# Mutations in a minibinder against a bacterial NIPSNAP domain-containing protein

The target is a bacterial NIPSNAP domain-containing protein.

Target sequence: MSLVVKLEDDLGERGEWVMLHAIVPGNGDSAFPLLSGIDPFGKTVFNHLQMAVFLSEWDRVKDRARDESQMEAWQKVKAMAEHCRGDRDLYLRFVGN

Starting binder sequence: SRLERLLRRFSDEHIEAVRRAVDAFEERHDLLDPTAFANFAVFFRLTMAALRAGGLPGLPPYSGPRFNDLATELFLERARRRAAQ

All structures and binding effects described here are computed, and none is measured.

## Step 1: Arg66Lys

Is the binder worse after Arg66Lys than the reference, meaning the best design so far (here, the starting one)?

No, it is predicted to bind far better. In the binder's fourth helix, arginine and lysine both pack against target Asp10 and form a salt bridge with it. Lysine's smaller charged group may fit more easily, but the contacts do not explain so large a gain. Lys66 is carried forward.

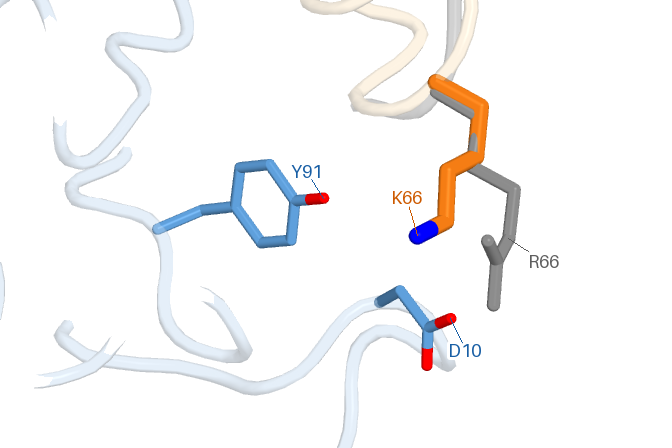
Arg66Lys, with the old side chain in gray, the new one in orange, and target Asp10 and Tyr91 in blue. The close-ups each come from a single predicted structure, whose polar contacts are dashed; the description keeps to bonds found in a majority of the models.

## Step 2: Asn39Arg

What is the expected effect of Asn39Arg on binding?

It is expected to enhance binding. Asn39, in the binder's third helix, only grazes target Pro33, whereas arginine packs against it, plausibly because its longer hydrocarbon stem can lie along the nonpolar ring. Binder Thr35 also gains contact with target Pro33, and binder Val42 with target Gly37. Arg39 joins the reference.

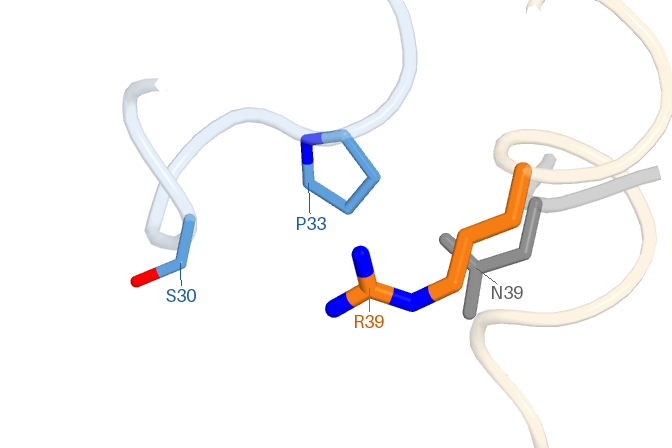
Asn39Arg with target Ser30 and Pro33.

## Step 3: Arg45Met

If Arg45Met were the only difference from the reference, would binding remain the same?

Yes, predicted binding stays about the same. In the binder's third helix, Arg45 donates a hydrogen bond to the backbone of target Gly37. Methionine cannot, and rests against target Thr44 instead, while binder Asn68 loses its packing on target Val45. The hydrogen bond appears dispensable or easily offset. The reference keeps Arg45.

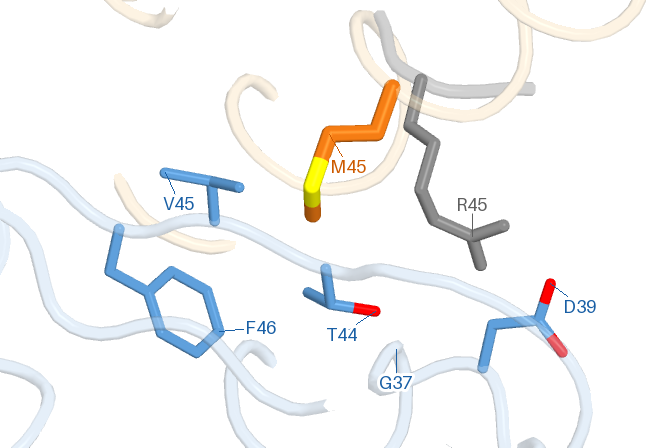
Arg45Met with target Gly37, Asp39, Thr44, Val45 and Phe46.

## Step 4: Gly64Asp

What outcome would you predict for Gly64Asp on complex formation?

Complex formation is predicted to be favored. Gly64 lies in a binder loop with no lasting target contact, and aspartate merely brushes target Val45. Elsewhere, binder Tyr62 gains a hydrogen bond to target Asp39 and binder Leu76 meets target Leu49, while binder Pro65 loses contact with target Asp10. The benefit may be indirect, with a less flexible residue settling the loop. Asp64 is carried forward.

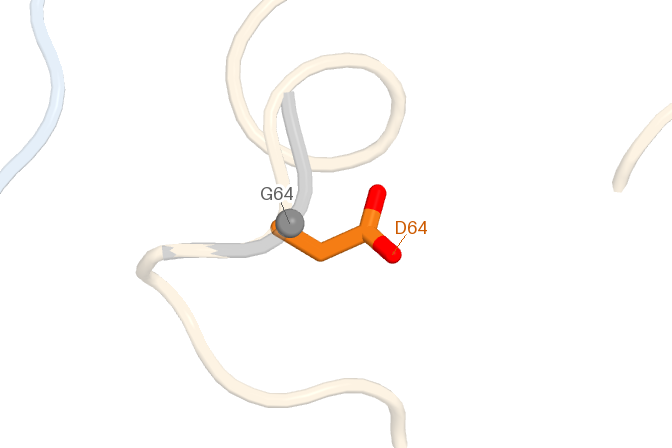
Gly64Asp, with no target residue near enough to be drawn.

## Step 5: Ala38Ile

Relative to the reference, would Ala38Ile be expected to raise or lower binding?

Lower it, and by a large predicted margin. Ala38, in the binder's third helix, sits against target Pro33 and Leu34. Isoleucine keeps both and reaches target Val53, but binder Thr35 and Arg39 come off target Pro33, and binder Leu76 off target Leu49. The larger, branched side chain probably wedges the surfaces apart. Ala38 stays.

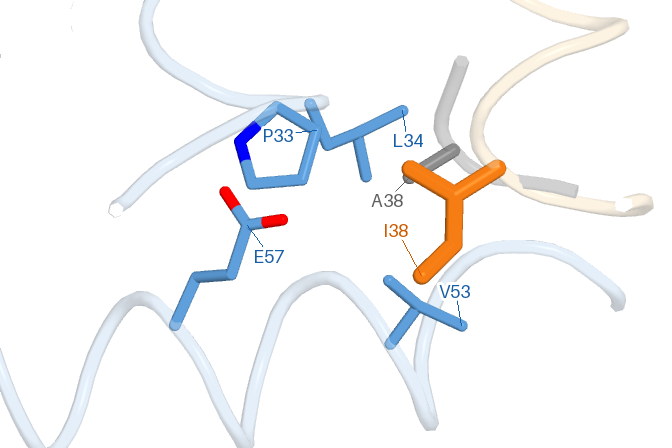
Ala38Ile with target Pro33, Leu34, Val53 and Glu57.

## Step 6: Ser63Asp

Does Ser63Asp make a worse binder than the reference?

No, it is predicted to bind about as well. Ser63, in the binder's loop, packs against target Lys43 and has a backbone hydrogen bond to target Arg93. Aspartate preserves both and adds a salt bridge with that arginine. The new charge pair may only repay the cost of shedding water. The reference retains Ser63.

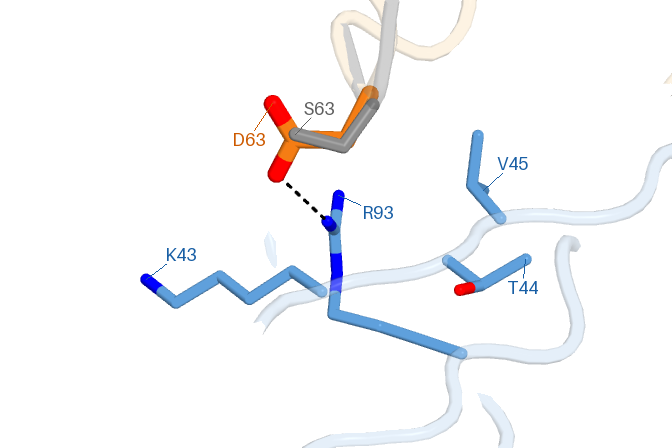
Ser63Asp with target Lys43, Thr44, Val45 and Arg93.

## Step 7: Ala53Gly

In short, what should Ala53Gly do to binding?

It is expected to have essentially no effect. Neither residue holds a steady target contact from this part of the binder's third helix, so the methyl group seems unimportant to the interface. Binder Thr35 loses its packing on target Pro33 at no evident cost. The mutation is not kept.

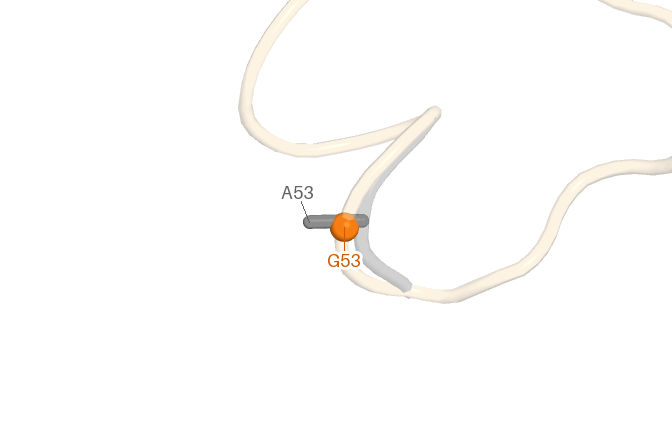
Ala53Gly, with no target residue close enough to show.

## Step 8: Asp69Ile

With Asp69Ile as the only change to the reference, would binding stay the same?

No, it is predicted to decrease. Asp69, in the binder's fourth helix, hydrogen-bonds to target Asn47 and Tyr91 and packs against the tyrosine. Isoleucine offers only packing, on target Asn47 and Leu49. Binder Asn68 also loses its hydrogen bond to target Gln50, and binder Leu76 its contact with target Leu49.

In exchange, binder Arg2 gains packing and a hydrogen bond with target His48, and binder Phe37 reaches target Val53. These apparently do not make up for the broken polar network, and Asp69 stays.

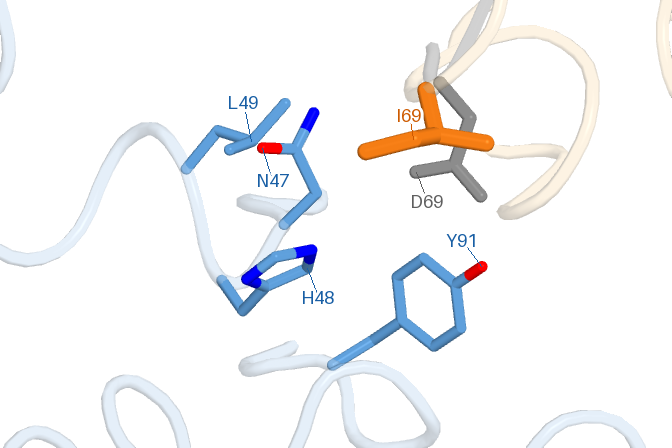
Asp69Ile with target Asn47, His48, Leu49 and Tyr91.

## Step 9: Asn68Glu

How would you expect Asn68Glu to affect complex formation?

Complex formation is predicted to be strongly disfavored. Asn68, in the binder's fourth helix, lies against target Val45 and hydrogen-bonds to target Gln50. The variant cannot be placed reliably on the target, so its contacts are unknown. Glutamate's extra length and negative charge may both be unwelcome at a site that suits a short, neutral amide. The reference keeps Asn68.

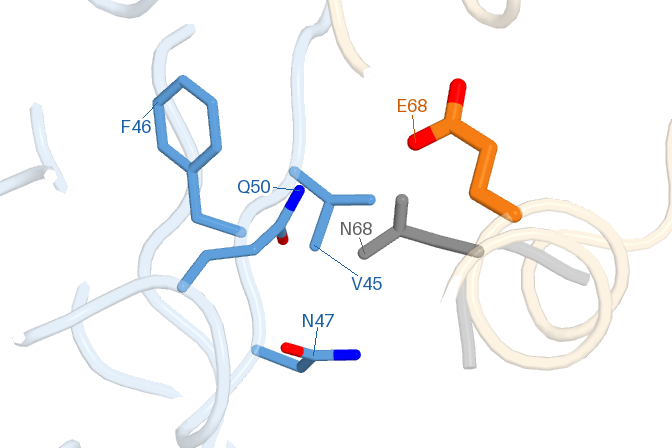
Asn68Glu laid onto the reference pose, with target Val45, Phe46, Asn47 and Gln50.

## Step 10: Phe37Val

Would Phe37Val be expected to raise or lower binding relative to the reference?

Lower it sharply, according to the prediction. From the binder's third helix, Phe37 packs against target Leu49 and Gln50, while valine contacts target Val53 instead. Binder Arg45 gains packing on target Thr44, and binder Thr35 leaves target Pro33. Valine is probably too short to fill the ring's space, and its branching near the backbone suits a helix less well. Phe37 stays.

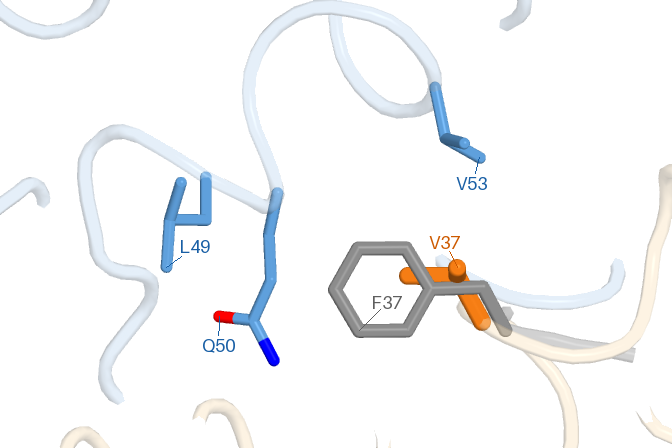
Phe37Val with target Leu49, Gln50 and Val53.

## Step 11: Leu76Met

Is the binder worse than the reference after Leu76Met?

No, its computed binding is about the same. Leu76, in the binder's fourth helix, rests on target Leu49, whereas methionine makes no persistent contact. This suggests that the leucine pairing contributes little by itself. The reference is unchanged.

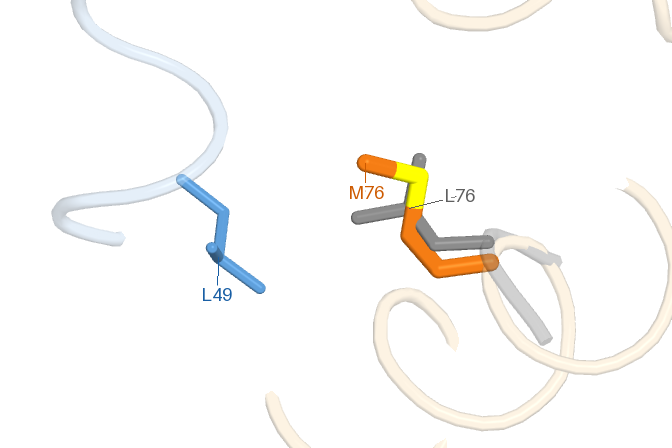
Leu76Met with target Leu49.

## Step 12: Arg2Lys

What effect on binding is expected from Arg2Lys?

No appreciable effect is expected. Arg2, in the binder's first helix, packs against target Arg88 despite their shared positive charge. Lysine gives up the packing but leaves a like charge nearby, so any repulsion presumably persists. Arg2 is retained.

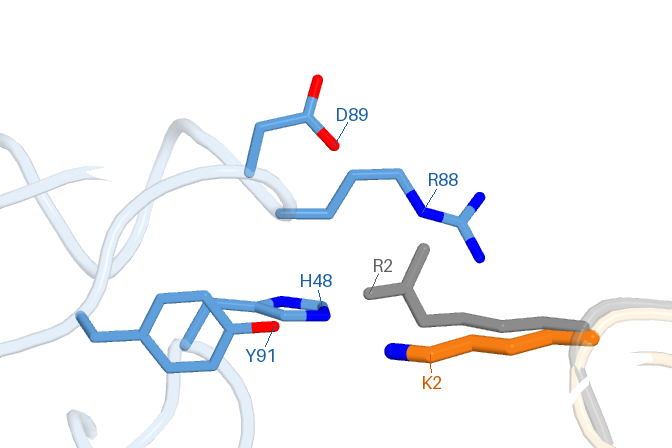
Arg2Lys with target His48, Arg88, Asp89 and Tyr91.

## Step 13: Tyr62Asp

If only Tyr62Asp separated a design from the reference, would binding remain the same?

No, modelled binding decreases. Tyr62 reaches from the binder's loop to hydrogen-bond with target Asp39. Aspartate loses that bond and just skims target Val45, while binder Leu76 parts from target Leu49. A short carboxylate is probably a poor substitute because it cannot donate the bond and shares the target residue's charge. Tyr62 stays.

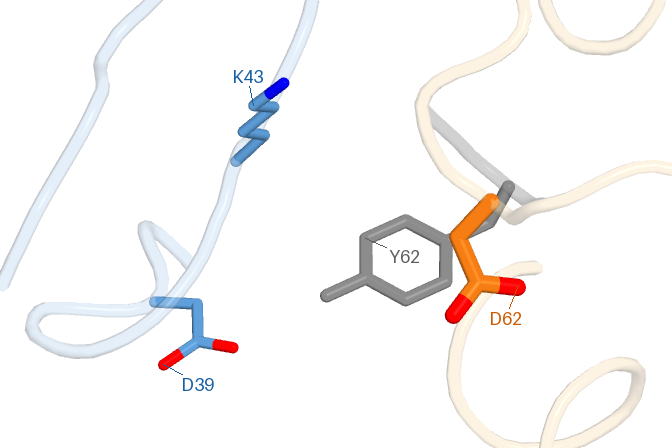
Tyr62Asp with target Asp39 and Lys43.

## Step 14: Ala38Leu

What is your prediction for complex formation after Ala38Leu?

It is predicted to be heavily disfavored. Alanine fits against target Pro33 and Leu34 from the binder's third helix, but the leucine variant yields no trustworthy bound arrangement. Since isoleucine also fares badly, and leucine is comfortable in helices, excess bulk is the likelier explanation than branching near the backbone. The reference keeps Ala38.

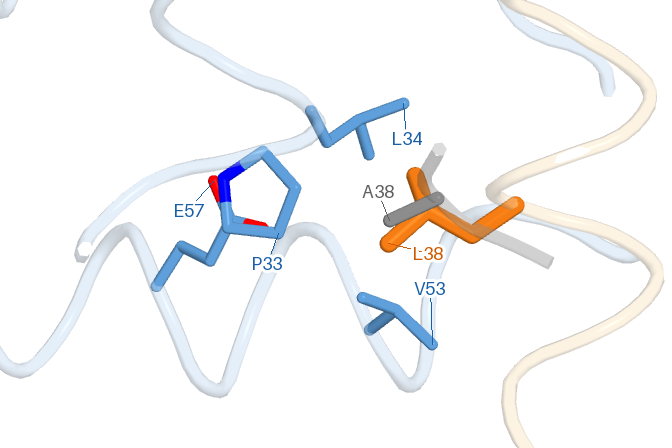
Ala38Leu with target Pro33, Leu34, Val53 and Glu57.

## Step 15: Ala79Val

Compared with the reference, should Ala79Val raise or lower binding?

Neither; predicted binding is roughly unchanged. This position in the binder's fourth helix has no stable target contact with either side chain. Binder Arg45 picks up target Thr44 and binder Thr35 lets go of target Pro33, with no apparent net effect. The mutation is not carried forward.

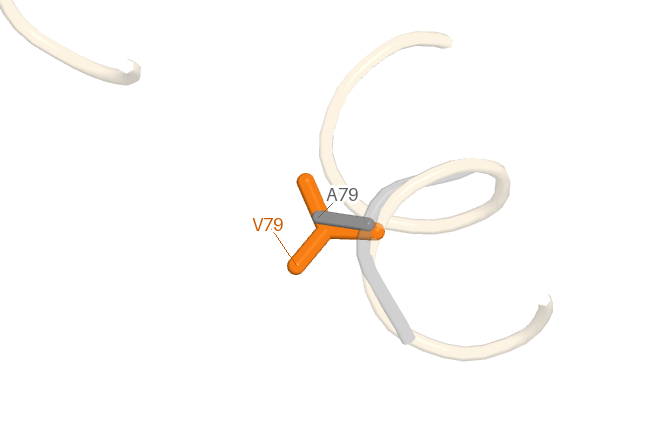
Ala79Val, with no target residue within drawing range.

## Step 16: Arg45Phe

Does Arg45Phe leave the binder worse than the reference?

Yes, it is predicted to bind far worse. Phenylalanine cannot make arginine's hydrogen bond to the backbone of target Gly37, but methionine lacks it too without penalty. More likely, the broad, rigid ring does not fit between the binder's third helix and the target, although the variant's placement is too uncertain to confirm this. Arg45 stays.

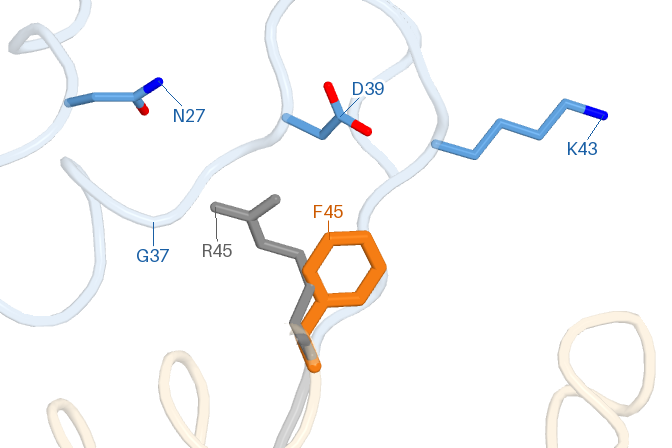
Arg45Phe laid onto the reference pose, with target Asn27, Gly37, Asp39 and Lys43.

## Step 17: Phe37Leu

Briefly, what is the expected effect of Phe37Leu?

It is expected to leave binding about level. Where phenylalanine packs against target Leu49 and Gln50, leucine only lightly touches these and target Val53. The contacts do not show why this costs so little, but leucine reaches farther than valine and may fill enough of the space while supporting the binder's third helix. Phe37 is retained.

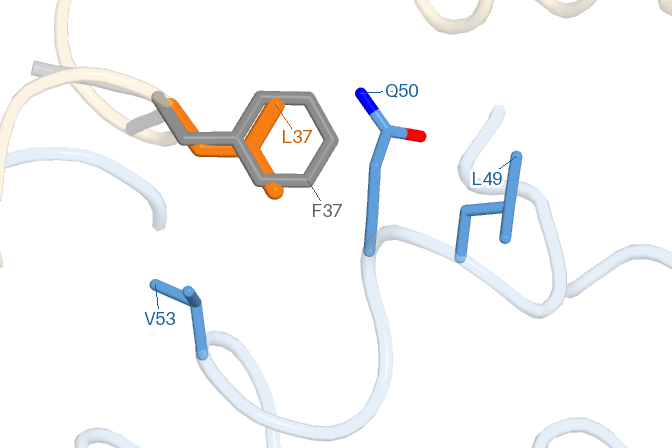
Phe37Leu with target Leu49, Gln50 and Val53.

## Step 18: Arg45Asp

Were Arg45Asp the sole difference from the reference, would binding remain the same?

Yes, it is predicted to remain much the same. Aspartate gives up the hydrogen bond to target Gly37 and makes only glancing contact with target Thr44, while binder Pro65 regains packing on target Asp10. With positive, neutral and negative residues all tolerated at binder position 45, shape seems to matter more than charge. The reference is unchanged.

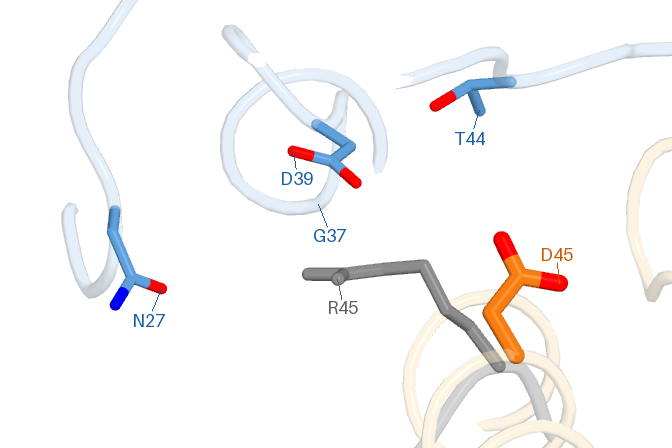
Arg45Asp with target Asn27, Gly37, Asp39 and Thr44.

## The best design and what the target wants

The best design combines Arg66Lys + Asn39Arg + Gly64Asp. It is predicted to bind far better than the starting binder, and its interface is modelled with confidence.

Final binder sequence: SRLERLLRRFSDEHIEAVRRAVDAFEERHDLLDPTAFARFAVFFRLTMAALRAGGLPGLPPYSDPKFNDLATELFLERARRRAAQ

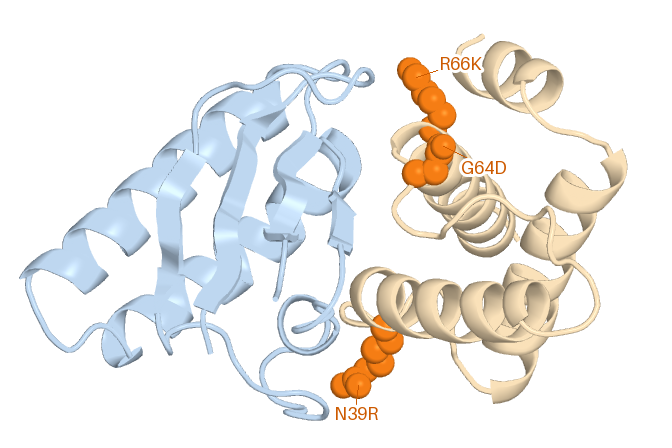
The whole final complex, with the target in pale blue, the binder in pale orange and the side chains from Arg66Lys + Asn39Arg + Gly64Asp as orange spheres.

In the binder's third helix, the predictions favor side chains of the appropriate size. Position 37 wants a large hydrophobic residue, phenylalanine or leucine, facing target Leu49 and Gln50. Position 38 wants a small alanine against target Pro33 and Leu34, and position 39 does better with arginine than asparagine beside that proline.

In the binder's loop and fourth helix, they favor matched polar partners: Tyr62 for target Asp39, Asn68 for target Gln50, Asp69 for target Asn47 and Tyr91, and lysine over arginine at 66 for target Asp10. Aspartate is preferred to glycine at 64, perhaps for the loop's shape.

The predictions argue against valine at binder position 37, bulk at 38, phenylalanine at 45, aspartate at 62, glutamate at 68 and isoleucine at 69. They are indifferent to the mutations tried at 2, 53, 63, 76 and 79, and they do not reward an added contact or salt bridge automatically.